# Editing a minibinder against adenosylcobinamide kinase/guanylyltransferase

The starting design is a 66-residue, three-helix minibinder that sits against strands and loops of its target, the bifunctional adenosylcobinamide kinase/adenosylcobinamide-phosphate guanylyltransferase from Eubacteriales. All structures and outcomes here are computed predictions, not laboratory measurements.

Target sequence: MILIIGGAYQGKLAFAKEKFNVNDKNIFFCNDESINIDFDKKIIANIDKFILAMLKNNIEPIIYIKDNIDKFKNKIITCEDISCGIVPIDYEMRMLRESIGHCLSILSKNSDKVVRLFCGIPMELK

Starting binder: GVEEMKETLRKHLKKNGYTLKEFLKLKKKILKNLEGMKPKLSPEEFKEEKRETKEILRDNEEEFKQ

Predicted starting complex, target first:
Amino acid sequence: MILIIGGAYQGKLAFAKEKFNVNDKNIFFCNDESINIDFDKKIIANIDKFILAMLKNNIEPIIYIKDNIDKFKNKIITCEDISCGIVPIDYEMRMLRESIGHCLSILSKNSDKVVRLFCGIPMELK
Amino acid sequence: GVEEMKETLRKHLKKNGYTLKEFLKLKKKILKNLEGMKPKLSPEEFKEEKRETKEILRDNEEEFKQ
């Protein structure tokens, strides 16, 4: 499993496609309205949106990822980096930040490679 | 956040054995990429991203001078 973390517009998906030679047909885009992941795809993009979708449906994302960790093997996962935030806006945003942090910890422990992008420059963490 | 990225960059530089000369080359590339993001951001977003990026780069540059 490969985990790619970075802010919006940092080119996470472009980096993943180019580095690992994955065509557009092999990408699943998570969104915040569906708890479905097509595990036949090589790239699972925007796992942060999937986590939000699970929270909206009262499903524990941390438990789901632990129980289904084998489905993520050999996948390339992208996640938006959570900024530190100047001030917490509301309860839901704090829950999302916390859940993403815990999920990233689990995914990172199960990853062979973790890359963080800084202005499009890949920085290998592990 | 900014503090996490400072540490991430520091570890990257150390792991790869960067010299100051090599870091300055990387800094130039990072700043060029940042300017390329300008059309994708609002003026306020770009100003903040630029401030944060420069802070991270300055912090790491000072490590070479010690």

The binder's first helix lies over the target's Arg116, Phe118, Met123 and Leu125. Its second helix reaches target residues Phe118, Cys119, Ile121 and Tyr9, and its third meets Phe118 and Cys119. Each variant makes one edit to the template, the best design so far, and is compared with it.

## Isoleucine 56 to leucine

Problem: Ile56, in the binder's third helix, packs against the target's Phe118. What happens with its isomer, leucine?

Solution: The variant ranks lower and is dropped. It cannot be placed reliably on the target. Leucine branches one carbon farther from the backbone, so shape may matter here as well as hydrophobicity.

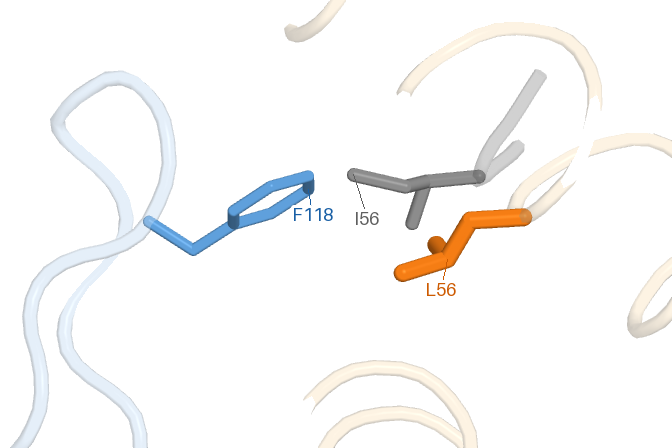
Isoleucine 56 to leucine beside target Phe118, with the old side chain gray, the new one orange and target residues blue. The close-ups each come from a single predicted structure, whose polar contacts are dashed; the description keeps to bonds found in a majority of the models.

## Asparagine 33 to valine

Problem: Asn33, in the second helix, rests on the target's Cys119 and hydrogen-bonds to its backbone. How does valine compare?

Solution: Predicted affinity is lower, so asparagine stays. The variant's binding position is uncertain. Valine's side chain cannot form a hydrogen bond and probably offers too little surface to compensate.

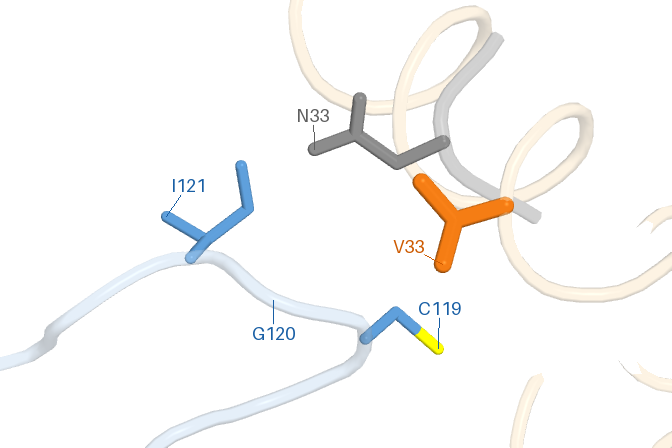
Asparagine 33 to valine near target Cys119, Gly120 and Ile121.

## Leucine 26 to phenylalanine

Problem: Leu26, in the second helix, leans on the target's Ile121. What does an aromatic ring do here?

Solution: The ranking is essentially unchanged, and the template stands. Phe26 touches both Ile121 and Phe118, and the binder's Ile30 also reaches Ile121, but its Leu41 loses the target's Tyr9. The gains and the loss may cancel.

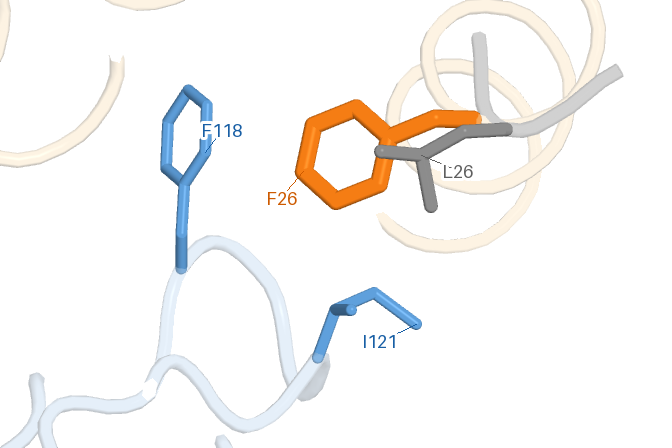
Leucine 26 to phenylalanine with target Phe118 and Ile121.

## Glutamate 49 to glutamine

Problem: Glu49, in the third helix, only grazes the target's Gln10. What follows from removing its charge?

Solution: The predicted effect is positive, and this variant becomes the template. Gln49 brushes Gln10 and Cys119, too lightly to explain the gain. A neutral amide may be easier than a carboxylate to shield from water beside these uncharged residues.

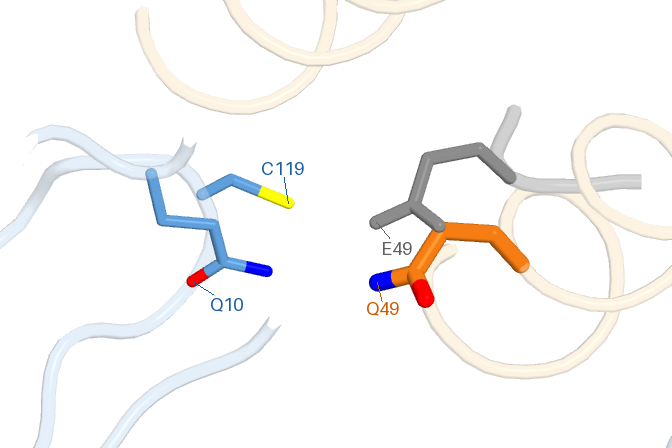
Glutamate 49 to glutamine near target Gln10 and Cys119.

## Lysine 29 to isoleucine

Problem: Lys29, in the second helix, lies against the target's Ile121. How does a purely hydrophobic side chain fare?

Solution: Predicted binding stays about level, so lysine remains. Ile29 only skims Ile121. Being shorter, it seems unable to turn its hydrophobicity into closer packing.

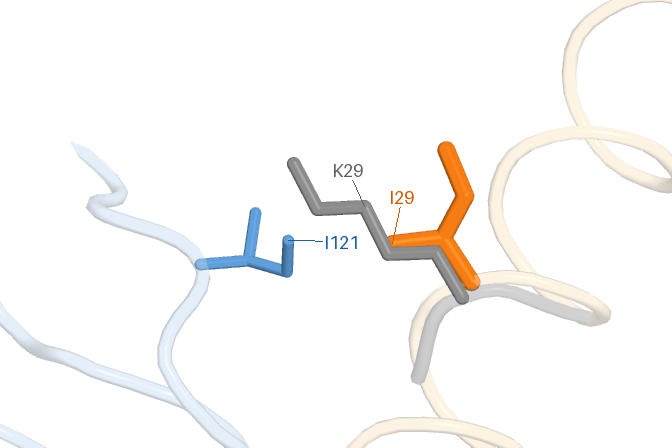
Lysine 29 to isoleucine beside target Ile121.

## Lysine 40 to methionine

Problem: Lys40, at the end of the second helix, packs against the target's Tyr9. What changes with uncharged methionine?

Solution: The predicted effect is neutral, and the edit is not kept. Met40 also rests on Tyr9, suggesting that the contact relies on a slender, flexible chain more than on charge.

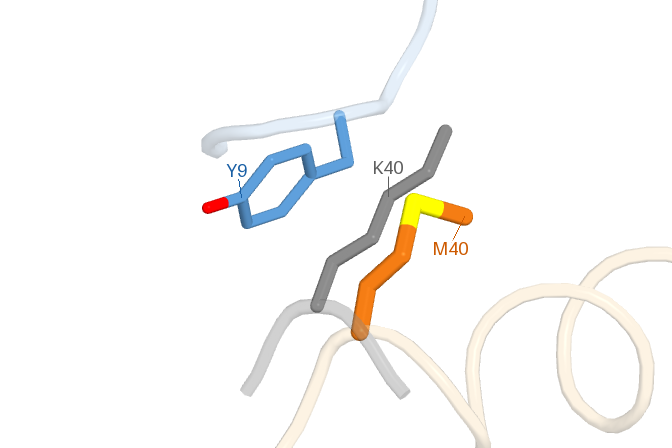
Lysine 40 to methionine beside target Tyr9.

## Asparagine 33 to tryptophan

Problem: Asn33 still has its packing and backbone hydrogen bond with the target's Cys119. What does the much larger tryptophan do?

Solution: This edit is predicted to boost binding greatly, and it joins Gln49 in the template. Trp33 hydrogen-bonds to the backbone of the target's Tyr9 and packs against Gln10, Gly11, Cys119 and Gly120. The binder's Met37 also gains contact with Tyr9. The indole probably succeeds by spanning two target loops, where glycines let a flat ring approach closely, while still supplying a hydrogen-bond donor.

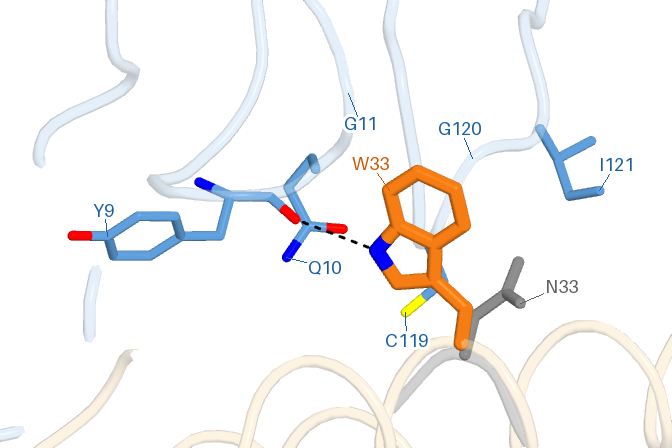
Asparagine 33 to tryptophan among target Tyr9, Gln10, Gly11, Cys119, Gly120 and Ile121.

## Tryptophan 33 to isoleucine

Problem: Trp33 links the target's Tyr9, Gln10 and Gly11 with Cys119 and Gly120. How does a compact hydrophobic residue compare?

Solution: Predicted affinity is much lower, so tryptophan stays. Ile33 touches only Cys119, and the binder's Met37 loses Tyr9. Like valine, isoleucine apparently lacks the reach and the donor that suit this site.

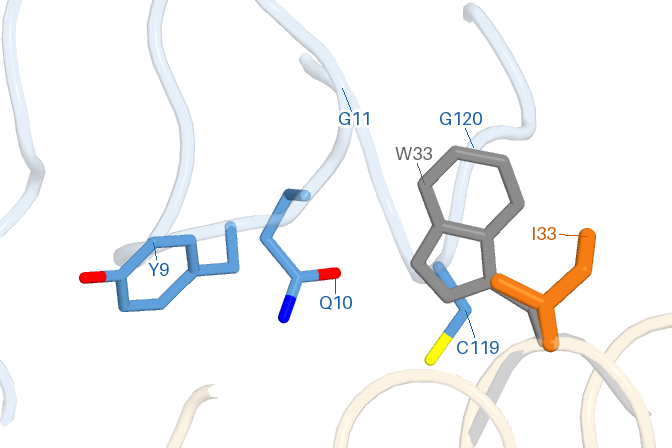
Tryptophan 33 to isoleucine with target Tyr9, Gln10, Gly11, Cys119 and Gly120.

## Methionine 5 to isoleucine

Problem: Met5, in the first helix, lies on the target's Arg116 and Phe118. What is the effect of a branched side chain?

Solution: The variant ranks higher and takes over as the template. Ile5 has the same partners, so the contacts alone do not explain why. The stiffer isoleucine may give up less freedom when it settles on the target's strand.

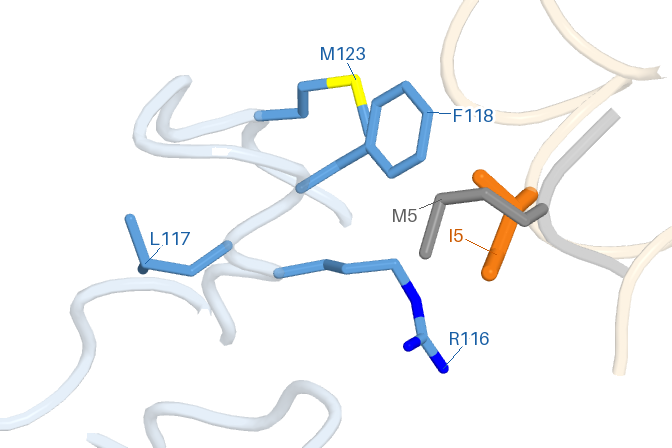
Methionine 5 to isoleucine near target Arg116, Leu117, Phe118 and Met123.

## Tryptophan 33 to asparagine

Problem: Trp33 covers both target loops and hydrogen-bonds to the Tyr9 backbone. With Ile5 in place, how does the original asparagine fare?

Solution: The reversal is predicted to diminish binding sharply and is discarded. Asn33 regains its packing and backbone hydrogen bond with Cys119 but loses tryptophan's other partners. A hydrogen bond alone seems no substitute for the ring's broad coverage.

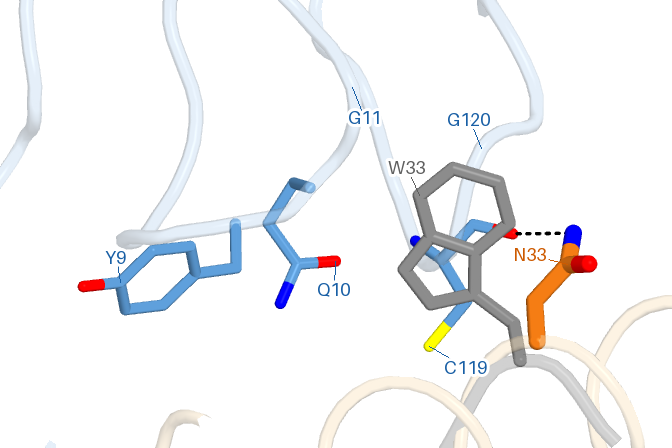
Tryptophan 33 to asparagine with target Tyr9, Gln10, Gly11, Cys119 and Gly120.

## Lysine 11 to arginine

Problem: Lys11, in the first helix, has no consistent partner on the target. What does another positive side chain do?

Solution: The two designs rank about equally, and lysine is retained. Arg11 finds no lasting contact either, so the interface probably feels little difference.

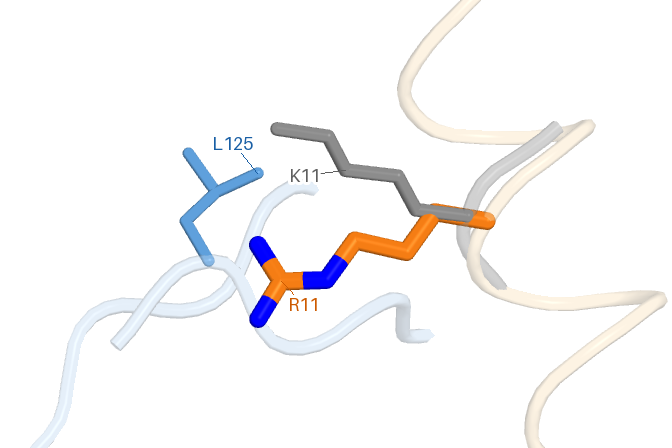
Lysine 11 to arginine, shown with target Leu125.

## Glycine 1 to alanine

Problem: Gly1, at the binder's N-terminus, just brushes the target's Ser83. What comes of adding a methyl group?

Solution: Predicted affinity hardly moves, and the template is unchanged. Ala1 makes the same glancing contact, likely too peripheral to matter.

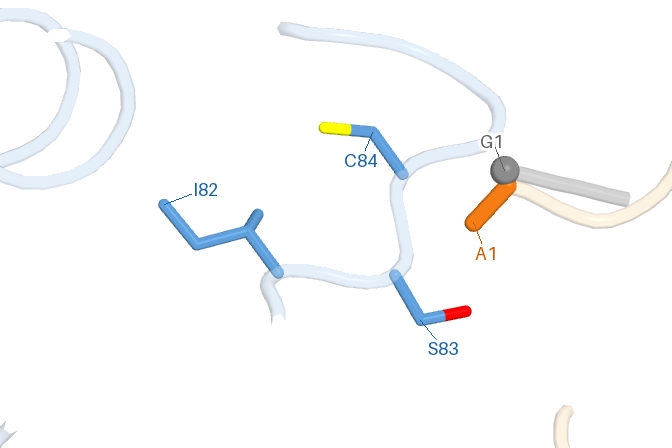
Glycine 1 to alanine near target Ile82, Ser83 and Cys84.

## Threonine 8 to tyrosine

Problem: Thr8, in the first helix, sits against the target's Met123 and Leu125. How does tyrosine fare there?

Solution: The predicted effect is strongly negative, so threonine stays. No dependable binding arrangement emerges. The ring may be too large for the space between the binder's helix and the target's strand.

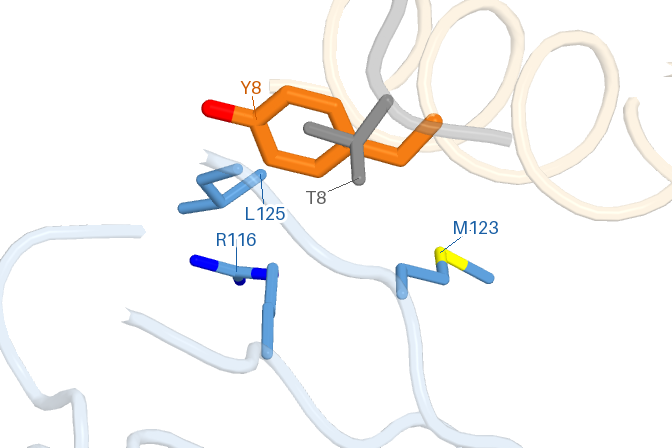
Threonine 8 to tyrosine with target Arg116, Met123 and Leu125.

## Glutamate 48 to aspartate

Problem: Glu48, in the third helix, lightly touches the target's Gly85 and Ile86. What happens when the acid is shortened?

Solution: There is no clear change in predicted binding, and glutamate remains. Asp48 packs against Ile86, but a charged group on a hydrophobic side chain probably earns little.

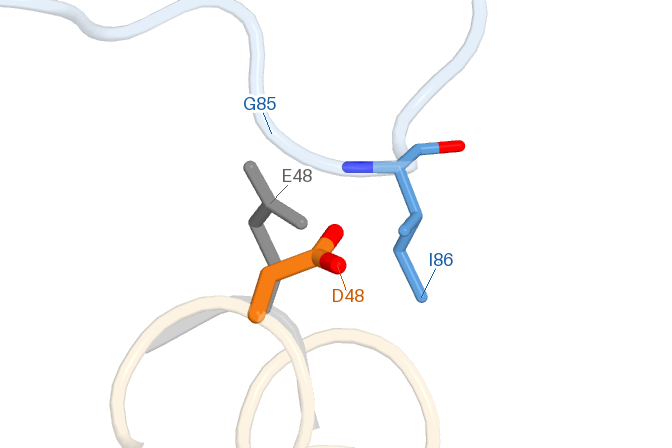
Glutamate 48 to aspartate beside target Gly85 and Ile86.

## Isoleucine 56 to methionine

Problem: Ile56 rests on the target's Phe118. What does a longer, unbranched chain do?

Solution: The variant ranks far lower and is set aside. Met56 still meets Phe118, but the first helix sits differently. The binder's Ile5 loses Arg116, and its Thr8 trades Met123 and Leu125 for Phe118. The extra length may push the binder out of register.

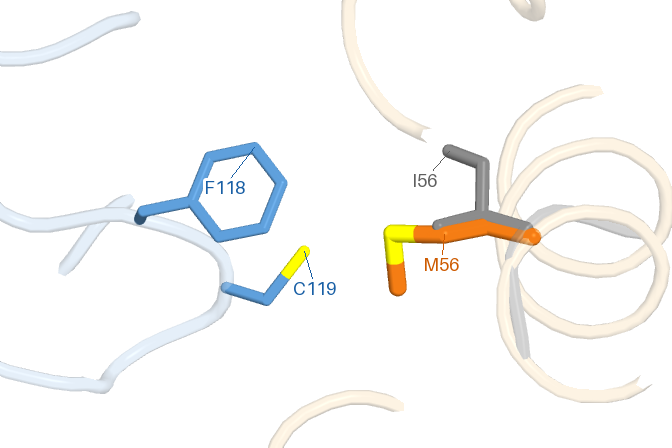
Isoleucine 56 to methionine near target Phe118 and Cys119, with the old binder laid onto the new pose.

## Isoleucine 56 to valine

Problem: Ile56 contacts the target's Phe118 with a side chain that branches next to the backbone. How does the smaller valine compare?

Solution: Predicted affinity is about the same, so isoleucine stays. Val56 keeps Phe118, and the binder's Glu48 now packs against the target's Ile86. Valine shares isoleucine's beta branching, which leucine and methionine lack, suggesting that this shape suits the site.

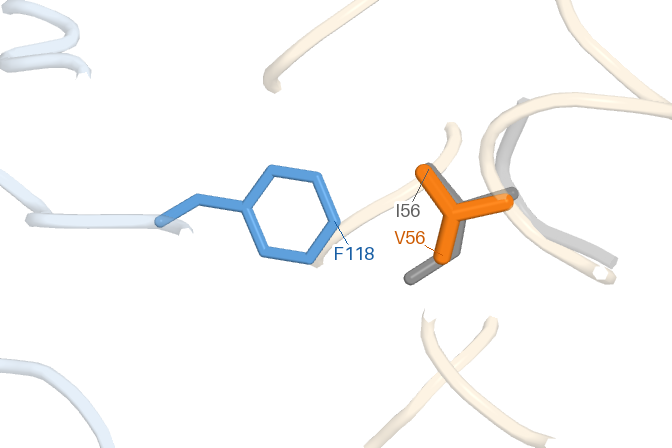
Isoleucine 56 to valine beside target Phe118.

## Lysine 40 to tryptophan

Problem: Lys40 lies along the target's Tyr9. What happens when an indole faces that ring instead?

Solution: Predicted affinity is far lower, and the edit is rejected. The variant has no well-defined placement on the target. A bulky, rigid ring may not fit where lysine and methionine can bend.

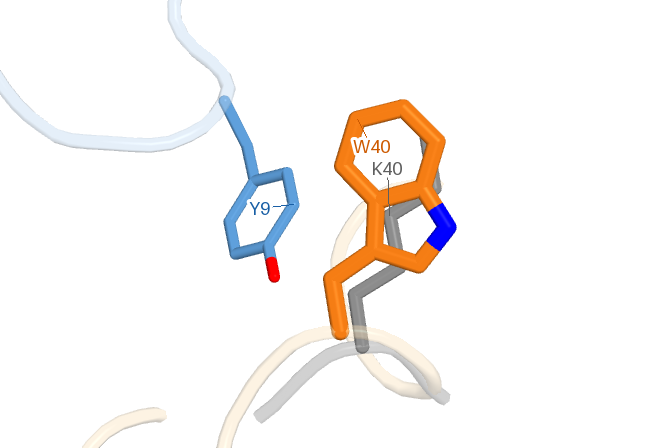
Lysine 40 to tryptophan beside target Tyr9, with the variant laid onto the earlier design's pose.

## Lysine 40 to tyrosine

Problem: Lys40 remains against the target's Tyr9. How does a single aromatic ring fare?

Solution: This edit is predicted to diminish binding, so lysine stays. Tyr40 still packs against Tyr9, leaving no lost contact to explain the drop. Taken with the other variants here, the result suggests that aromatic bulk fits less well than a flexible chain.

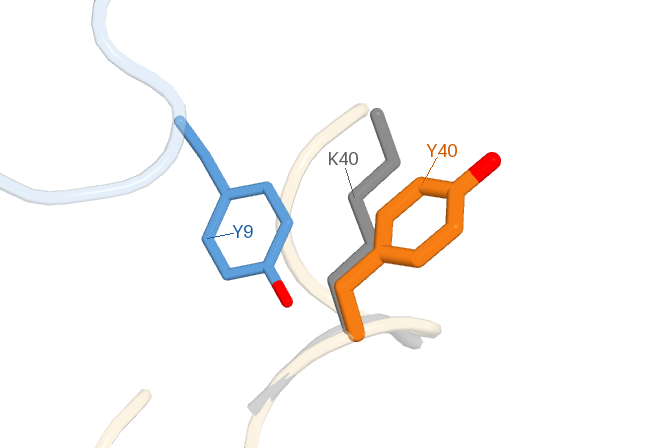
Lysine 40 to tyrosine beside target Tyr9.

## The final design

The best design carries glutamate 49 to glutamine, asparagine 33 to tryptophan and methionine 5 to isoleucine. It ranks far higher than the start, and its interface is predicted with confidence.

Final binder: GVEEIKETLRKHLKKNGYTLKEFLKLKKKILKWLEGMKPKLSPEEFKEQKRETKEILRDNEEEFKQ

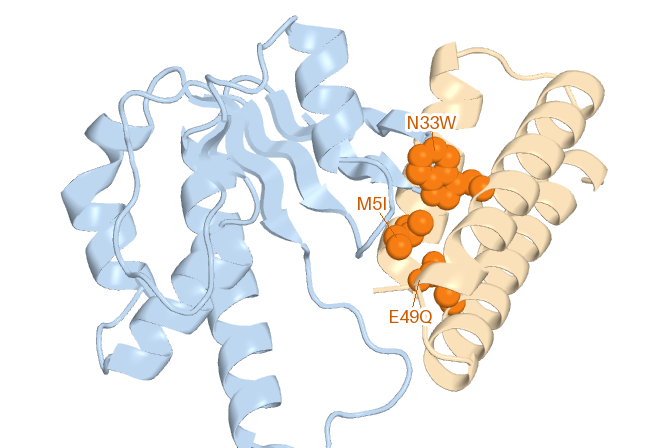
The whole final complex, with the target pale blue, the binder pale orange and side chains that differ from the start as orange spheres.

## What this target wants from a binder

The predictions favor, above all, tryptophan at binder position 33, bridging the target's Tyr9–Gly11 and Cys119–Gly120 loops and hydrogen-bonding to the Tyr9 backbone. Smaller residues tried there fare poorly, whether polar or hydrophobic.

Around the target's Phe118, they favor compact, beta-branched side chains: isoleucine at binder position 5, and isoleucine or valine at 56. Against the target's Tyr9, flexible lysine or methionine suits position 40, and near Gln10, neutral glutamine is preferred to glutamate at 49.

The rest of the modelled interface includes binder Thr8, Leu9 and His12 on target Met123, Leu26 and Ile30 on Ile121, Thr53 on Phe118, Met37 and Leu41 on Tyr9, and a salt bridge from Lys15 to Glu124. Of these binder residues, only Thr8 and Leu26 are varied here.

The predictions argue against tyrosine at 8, aromatic rings at 40, and leucine or methionine at 56. The edits tried at 1, 11, 26, 29 and 48 make little predicted difference, even where they add a contact.